Scientist: The target is an NADH:ubiquinone oxidoreductase intermediate-associated protein 30 domain-containing protein from Paraglaciecola. How does the starting minibinder sit on it?

Target: MNLFKINENDSWQSVNDGVMGGVSKSQLSHVDKLAVFSGHVSLENNGGFASVNRRVFVSNVRDETQVSIRVMGDGKRYQFRLKAASEKGAPSYGVGFTTEANEWQTFHFKLSEFKATLRGKKVLDAPPLNWLEVKQLGFLISDRQEGDFCLLIDSITLDE

Starting design: MDYFDELDELSEKLEEFKKKLKKLSPEEREYKSDEFLLYLDYMGENFPKDVPKDEIEKYEKKFDKLSEKVLKVVNQ

This is the structural model for those sequences.
């Protein structure tokens, strides 16, 4: 199952560090058959992160199914993030990956590899993540990685 | 910025958001809510280090209380 399409249903939203006056920027744009997550991380004004996310609808997959992302990065570290419930304050789930500059890489993740965060705190007893409950996916860059960033995304697929 | 000052500033931003809720579109409310929630995650990943135990406990208590306030506002 492909969770990534270049069409009207691929509306991505940037959510960055602006609530406190941060000035990091991000966007997801489309070039040919690729998505490009790009922007600038600034540490000014209590900032230090940039992200994009979108809604998804997942059906007809088992929880043992892995997600695969095929990307070309810039040598920086990113998170792939999932959110299961539509209620604000539900846990967010993340898994980090480190890119090698100008190298296409495929990362494979089981649901068990995602770390749950609830209201800014890691949660060891969070409900198990279930593919059919996933409502949102996204990418985040942080870890004080100040500067321009660029992540090319070829595919996000649920493997069978 | 002092890490307690950061908490106080986020609290002030939250009060500003609360006052504007009814004037914002559903889309604007959702975006702002997501900004607050993501910033909480960022703060949680960057808790103060190398501070006295009583100071970290005080900070954590204030952070938890602020987090509860954010949730109440974003779920309105």
């Amino acid at each position: 199952m492909n969770l990534f399409k270049i069409n009207e249903n691929d509306s991505w939203q940037s959510v960055n560090d602006g609530v406190m006056g941060g000035v990091s920027k991000s966007q997801l744009s489309h070039v040919d058959k690729l998505a490009v997550f790009s922007g600038h991380v600034s540490l000014e004004n209590n900032g230090g992160f940039a992200s994009v996310n979108r809604r998804v609808f997942v059906s007809n997959v088992r929880d043992e199914t892995q997600v695969s992302i095929r990307v070309m990065g810039d040598g920086k570290r990113y998170q792939f993030r999932l959110k299961a419930a539509s209620e604000k304050g539900a846990p967010s789930y993340g898994v980090g990956f480190t890119t090698e500059a100008n190298e296409w890489q495929t990362f494979h993740f089981k649901l068990s590899e995602f770390k749950a965060t609830l209201r800014g705190k890691k949660v060891l007893d969070a409900p198990p993540l279930n593919w059919l409950e996933v409502k949102q996916l996204g990418f985040l860059i942080s870890d004080r990685q100040e500067g321009d960033f660029c992540l090319l995304i070829d595919s996000i697929t649920l493997d069978e | 910025m002092d890490y307690f000052d950061e908490l106080d500033e986020l609290s002030e931003k939250l009060e500003e958001f609360k006052k504007k809720l009814k004037k914002l579109s559903p889309e604007e409310r959702e975006y702002k809510s997501d900004e607050f929630l993501l910033y909480l995650d960022y703060m949680g990943e960057n808790f103060p280090k190398d501070v006295p135990k009583d100071e970290i406990e005080k900070y954590e208590k204030k952070f938890d209380k602020l987090s509860e306030k954010v949730l109440k506002v974003v779920n309105q």

Colleague: The binder's second helix lies across the target's Val15, Val19 and Phe49. Its first helix meets target Met20, and its third runs along the loops carrying target Lys88, Arg119 and Lys121. All structures and binding outcomes here are computed, not measured.

Scientist: The first round swaps Glu30Lys and Glu60Asp into the binder. Glu30 forms salt bridges with target Arg55 and Lys88, and Glu60 with target Lys121. Would this impair recognition?

Colleague: No, predicted recognition holds steady, so the start remains the incumbent, our best design so far. Asp60 keeps its bridge, while Lys30 only grazes target Gln13. The bridges at position 30 seem dispensable.

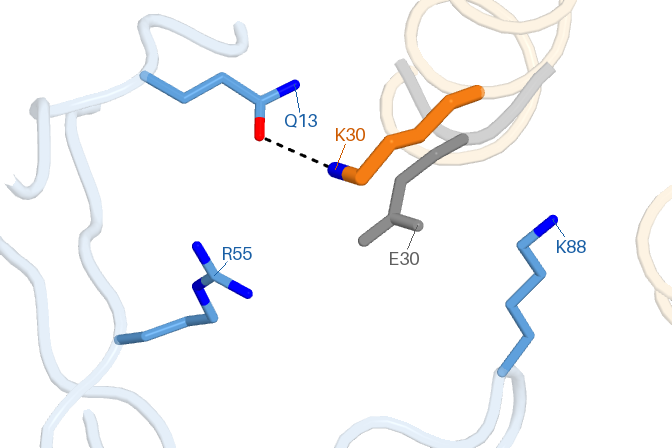
Glu30Lys near target Gln13, Arg55 and Lys88, with the old side chain gray, the new one orange and target residues blue. Each close-up shows one of several predicted models, with close polar atoms joined by dashes; the discussion ignores those that don't recur across predictions.

Scientist: Binder Glu9, in the first helix, rests against target Met20. What is the expected effect of Glu9Gln?

Colleague: Essentially none, and the incumbent stays. Gln9 keeps that contact and adds a hydrogen bond to target Asn46, perhaps worth little because water offers similar bonds.

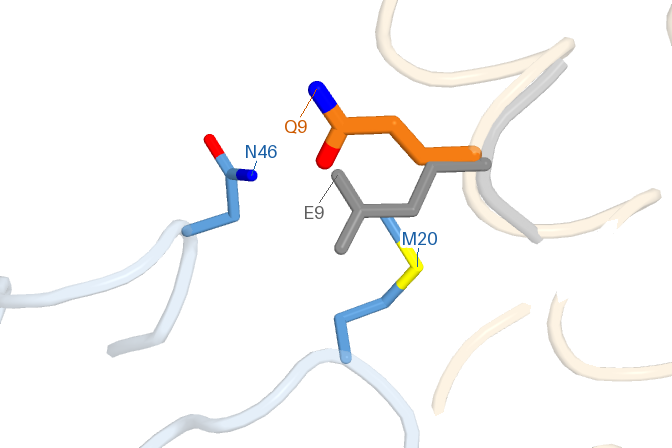
Glu9Gln beside target Met20 and Asn46.

Scientist: Binder Glu35 touches target Val19, and binder Phe63 touches target Gly120. How does Glu35Asp with Phe63Trp fare?

Colleague: Far worse in the prediction, so both are dropped. Asp35 hardly reaches target Val19, and Trp63 lies against target Arg119 and Lys121. Lost reach or added bulk could be responsible, but the pair can't be separated.

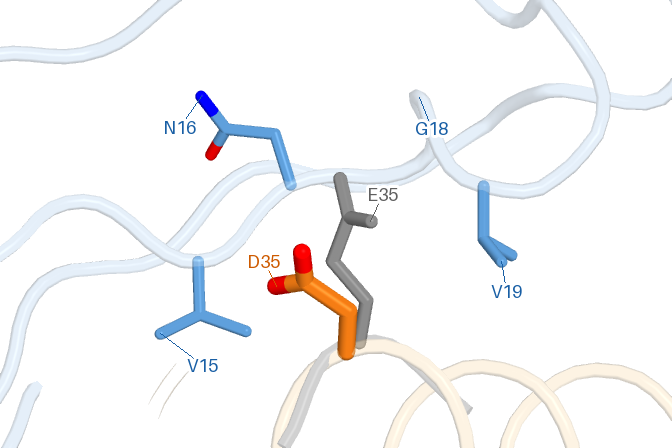
Glu35Asp near target Val15, Asn16, Gly18 and Val19.

Scientist: Next come Tyr31His and Ser67Glu. Binder Tyr31 contacts target Gln13 and Val15, and binder Ser67 contacts target Arg119. These would impair recognition: true?

Colleague: Not true. Predicted recognition improves, and both enter the new incumbent. His31 only brushes target Ser14, while Glu67 forms a salt bridge with target Arg119. An acid suits that basic loop, though neither swap alone can claim the gain.

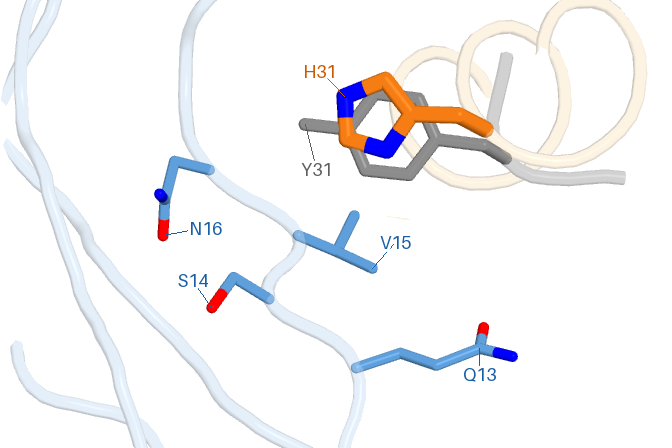
Tyr31His beside target Gln13, Ser14, Val15 and Asn16.

Scientist: Binder Leu10 sits against target Val19 and Met20, and binder Leu38 against target Val15, Asn16 and Phe49. What should Leu10Ala with Leu38Val do to binding?

Colleague: They are expected to diminish it, and neither is kept. Ala10 loses target Val19, and Val38 loses target Asn16. Reduced hydrophobic cover may matter, as may valine's poor fit in helices.

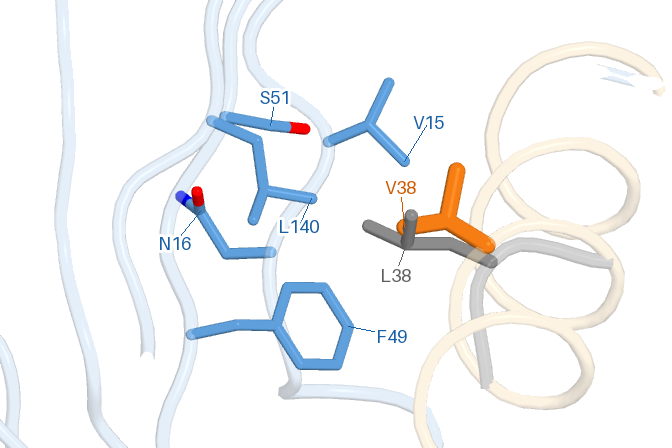
Leu38Val near target Val15, Asn16 and Phe49.

Scientist: How does Leu38Ala alone compare, trimming that same leucine in the second helix?

Colleague: It is predicted to fare better and joins the incumbent. Ala38 touches just target Phe49, but binder Tyr39 and Tyr42 regain hydrogen bonds to the backbone of target Asn46 and Gly47, respectively. A small, helix-friendly residue probably lets its neighbours settle into place.

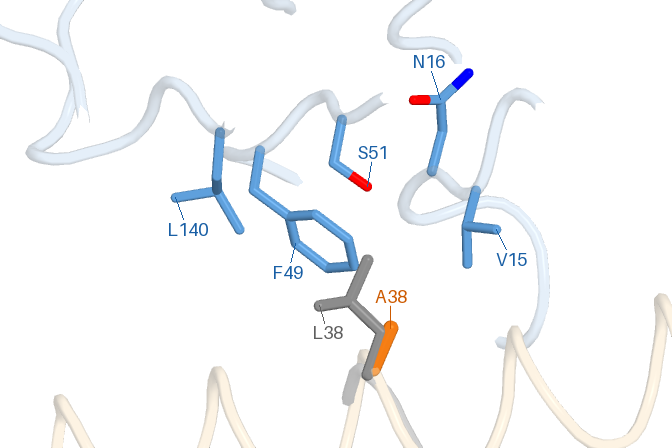
Leu38Ala near target Val15, Asn16 and Phe49.

Scientist: Besides that bond to target Gly47, binder Tyr42 lies against target Gly48 and Phe49. Would Tyr42Phe impair recognition?

Colleague: No, modelled recognition is about the same, and tyrosine stays. Phe42 loses the hydrogen bond but covers all three residues, suggesting the ring matters more than the hydroxyl.

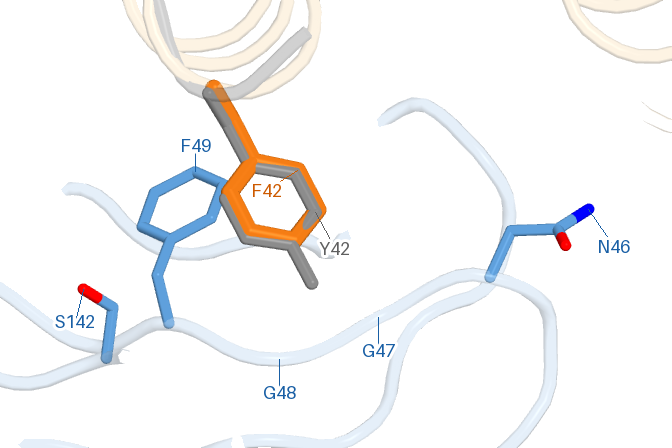
Tyr42Phe beside target Gly47, Gly48 and Phe49.

Scientist: Binder Leu10 now touches only target Met20. What do you expect from Leu10Asn?

Colleague: A large drop in predicted binding, so it is discarded. Asn10 still meets target Met20, but binder Glu9 loses that contact. A polar amide probably makes a poor partner for methionine, and asparagine may also unsettle the helix.

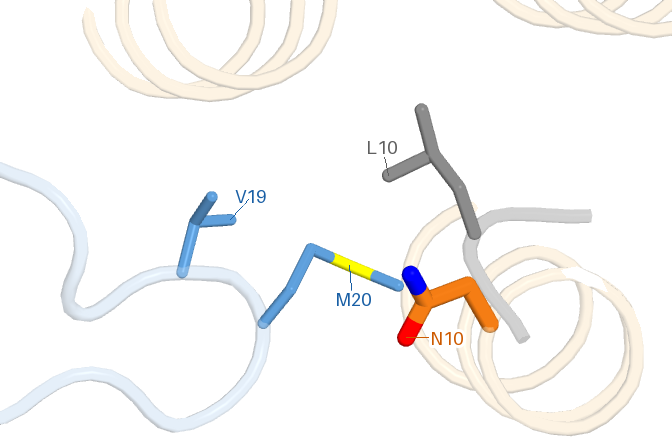
Leu10Asn near target Val19 and Met20.

Scientist: Binder Met1 touches target Asn46, while binder Asp41 touches target Thr117 and pairs with target Arg119. How does Met1Tyr with Asp41Ile fare?

Colleague: Worse, by prediction, and the incumbent stands. Tyr1 scarcely meets target Asn46. Ile41 contacts target Arg81 and Thr117, the bridge to Arg119 is gone, and binder Glu45 loses its bridge to Arg81. I suspect the lost charge pairing, though Met1Tyr may contribute.

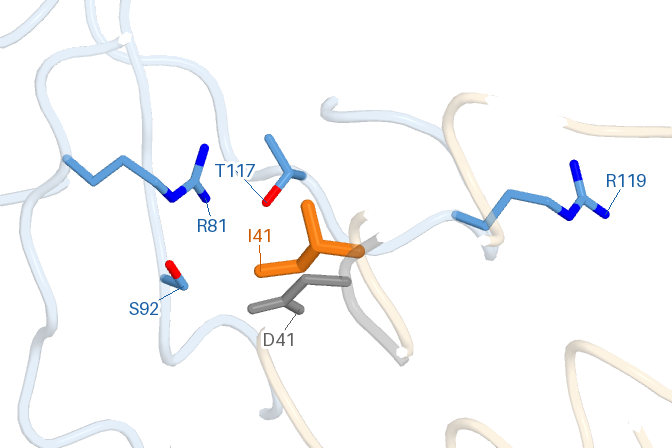
Asp41Ile among target Arg81, Ser92, Thr117 and Arg119.

Scientist: Leu10Phe changes the binder leucine against target Met20. It would impair recognition: true?

Colleague: Not true. The prediction is about level, so leucine stays. Phe10 keeps the methionine contact. Alongside the asparagine result and the paired alanine swap, this suggests the position wants a sizeable hydrophobic side chain.

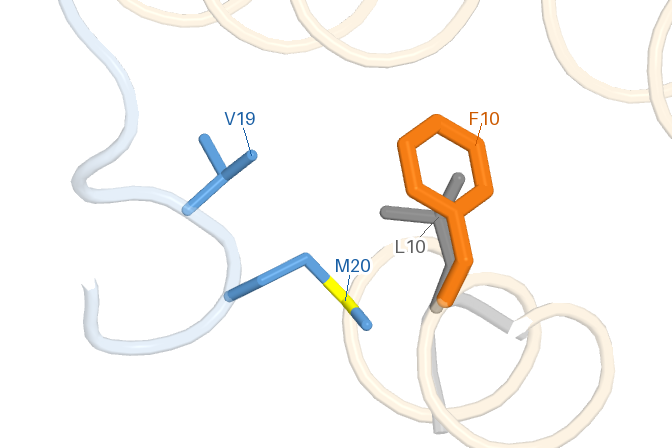
Leu10Phe near target Val19 and Met20.

Scientist: Binder Glu9 meets target Met20, and binder Phe63 now meets target Arg119. What is the expected effect of Glu9Lys with Phe63His?

Colleague: No real change, and neither is adopted. Lys9 still touches target Met20, while His63 only skims target Leu118 and Arg119. Position 9 probably contributes through the hydrocarbon stretch that glutamate, glutamine and lysine share.

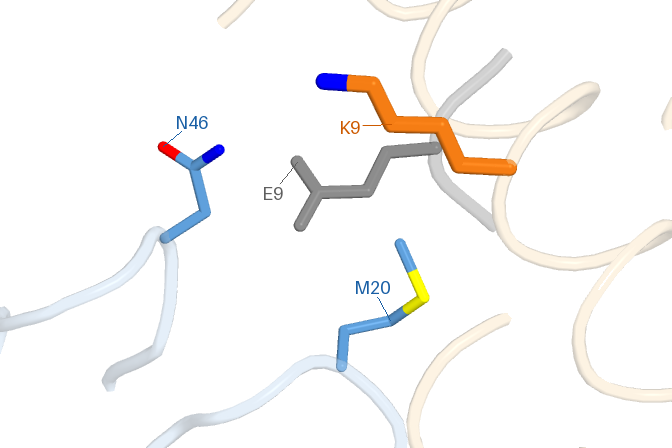
Glu9Lys beside target Met20 and Asn46.

Scientist: How does Glu30Asp with Glu60Asp compare? Those binder glutamates pair with target Arg55 and Lys88, and with target Lys121, respectively.

Colleague: It is predicted to fare about equally, leaving the incumbent in place. Asp30 keeps only target Lys88. Asp60 switches to target Arg119, which binder Asp41 lets go. These flexible basic side chains seem able to trade partners cheaply.

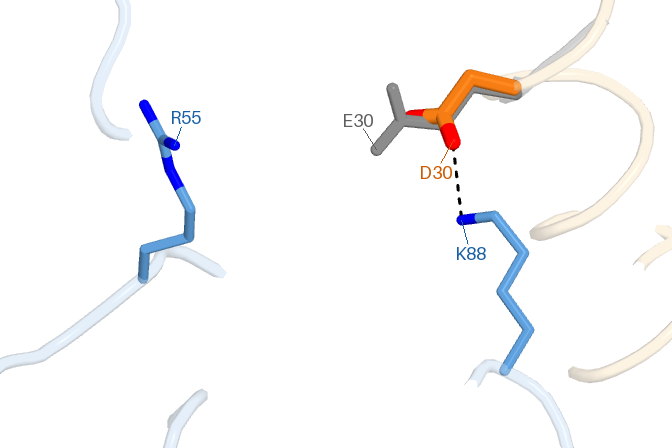
Glu30Asp near target Arg55 and Lys88.

Scientist: Asp41Phe replaces the binder acid that meets target Thr117 and Arg119. Would it impair recognition?

Colleague: Yes, predicted recognition suffers, so aspartate stays. Phe41 reaches target Gln79, Arg81, Thr117 and Leu140, yet the bridges from binder position 41 to Arg119 and from binder Glu45 to Arg81 vanish, as with isoleucine. Hydrophobic contact apparently can't replace charge pairing here.

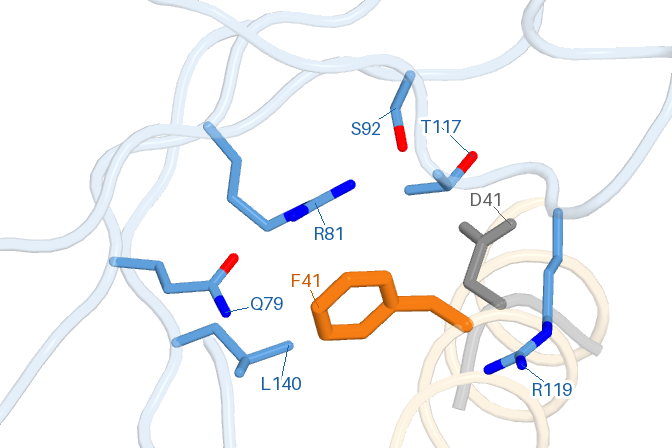
Asp41Phe among target Gln79, Arg81, Thr117, Arg119 and Leu140.

Scientist: Binder Glu35 now only grazes target Val15, Asn16, Gly18 and Val19, while binder Tyr42 meets target Gly47, Gly48 and Phe49. What should Glu35Thr with Tyr42Leu do?

Colleague: They are expected to weaken binding greatly and are dropped. The complex has no reliable predicted arrangement, so I can't describe new contacts. Losing the flat ring could matter, as could putting a branched threonine in the helix.

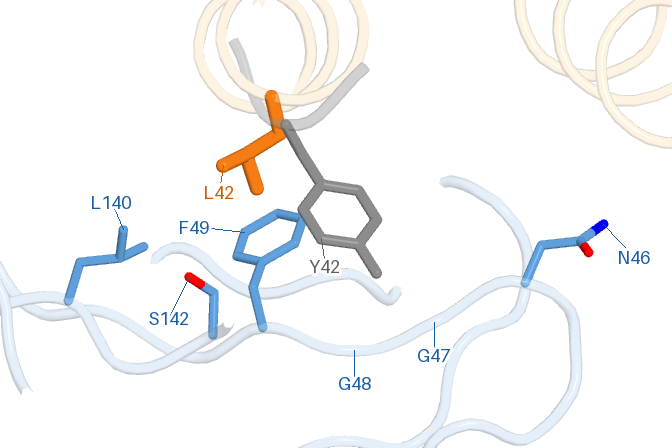
Tyr42Leu with target Gly47, Gly48 and Phe49.

Scientist: Binder Lys13, in the first helix, lightly brushes target Val19 and Met20. How does Lys13Gln fare?

Colleague: About equally in the prediction, so it isn't carried forward. Gln13 makes the same faint contacts, suggesting a peripheral position.

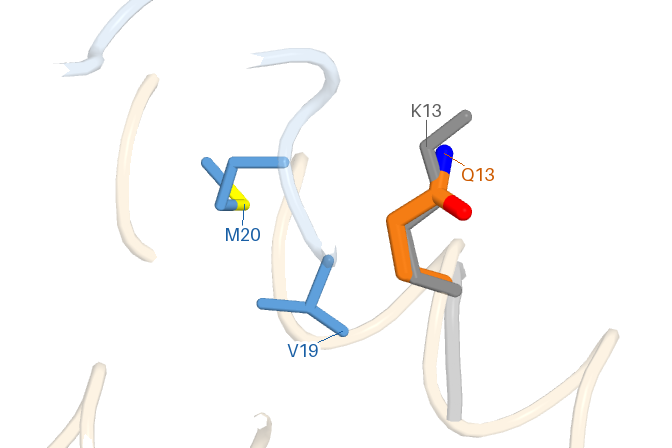
Lys13Gln near target Val19 and Met20.

Scientist: Now Tyr42Phe comes with Glu45Gln. Binder Tyr42 meets target Gly47, Gly48 and Phe49, and binder Glu45 pairs with target Arg81 and touches target Thr117. This would impair recognition: true?

Colleague: True, as modelled, and the incumbent stays. Phe42 covers the same patch, but Gln45 gives up the bridge and touches target Gly120, while binder Asp41 loses target Thr117 and Arg119. Since Tyr42Phe alone is neutral, removing the charge at 45 is the likely cause.

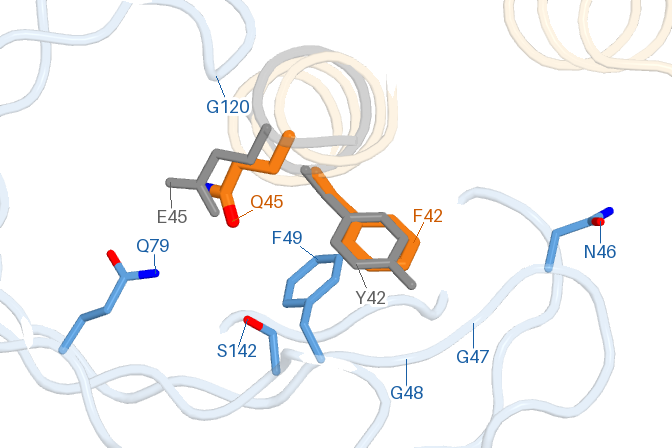
Tyr42Phe and Glu45Gln near target Gly47, Gly48, Phe49, Gln79 and Gly120.

Scientist: Which design comes out best overall?

Colleague: The one carrying Tyr31His, Leu38Ala and Ser67Glu. It is predicted to bind far better than the start, with a confidently modelled interface.

Final design: MDYFDELDELSEKLEEFKKKLKKLSPEEREHKSDEFLAYLDYMGENFPKDVPKDEIEKYEKKFDKLEEKVLKVVNQ

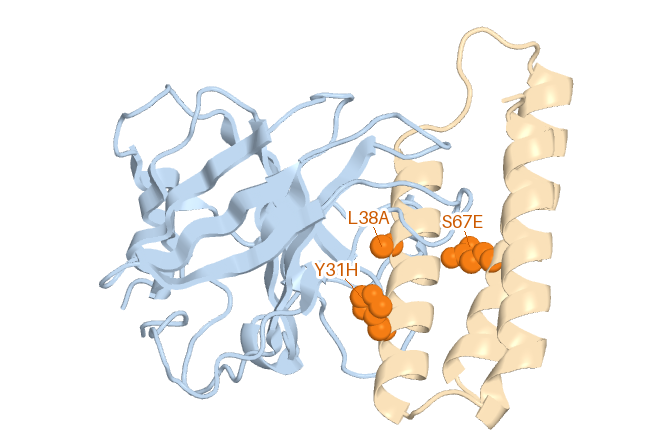
The final complex, with the target pale blue, the binder pale orange and side chains that differ from the start as orange spheres.

Scientist: So what does this target want from a binder?

Colleague: The predictions favor a second helix with small Ala38 against target Phe49, flanked by aromatic rings. Binder Tyr39, never varied, spans target Val19, Met20 and Phe49, and tyrosine or phenylalanine at 42 covers the neighbouring target glycines. In the first helix, position 10 wants leucine or phenylalanine against target Met20.

They also favor acids at binder positions 41 and 45, facing target Arg119 and Arg81. Glu67 and His31 are supported only as a pair. Binder positions 9, 13, 30 and 60 tolerate the swaps tried.

Avoid asparagine at 10, hydrophobic replacements at 41 and loss of the charge at 45. Be wary of shortening Glu35, putting tryptophan at 63 or removing the ring at 42, although those large predicted losses come only from paired swaps.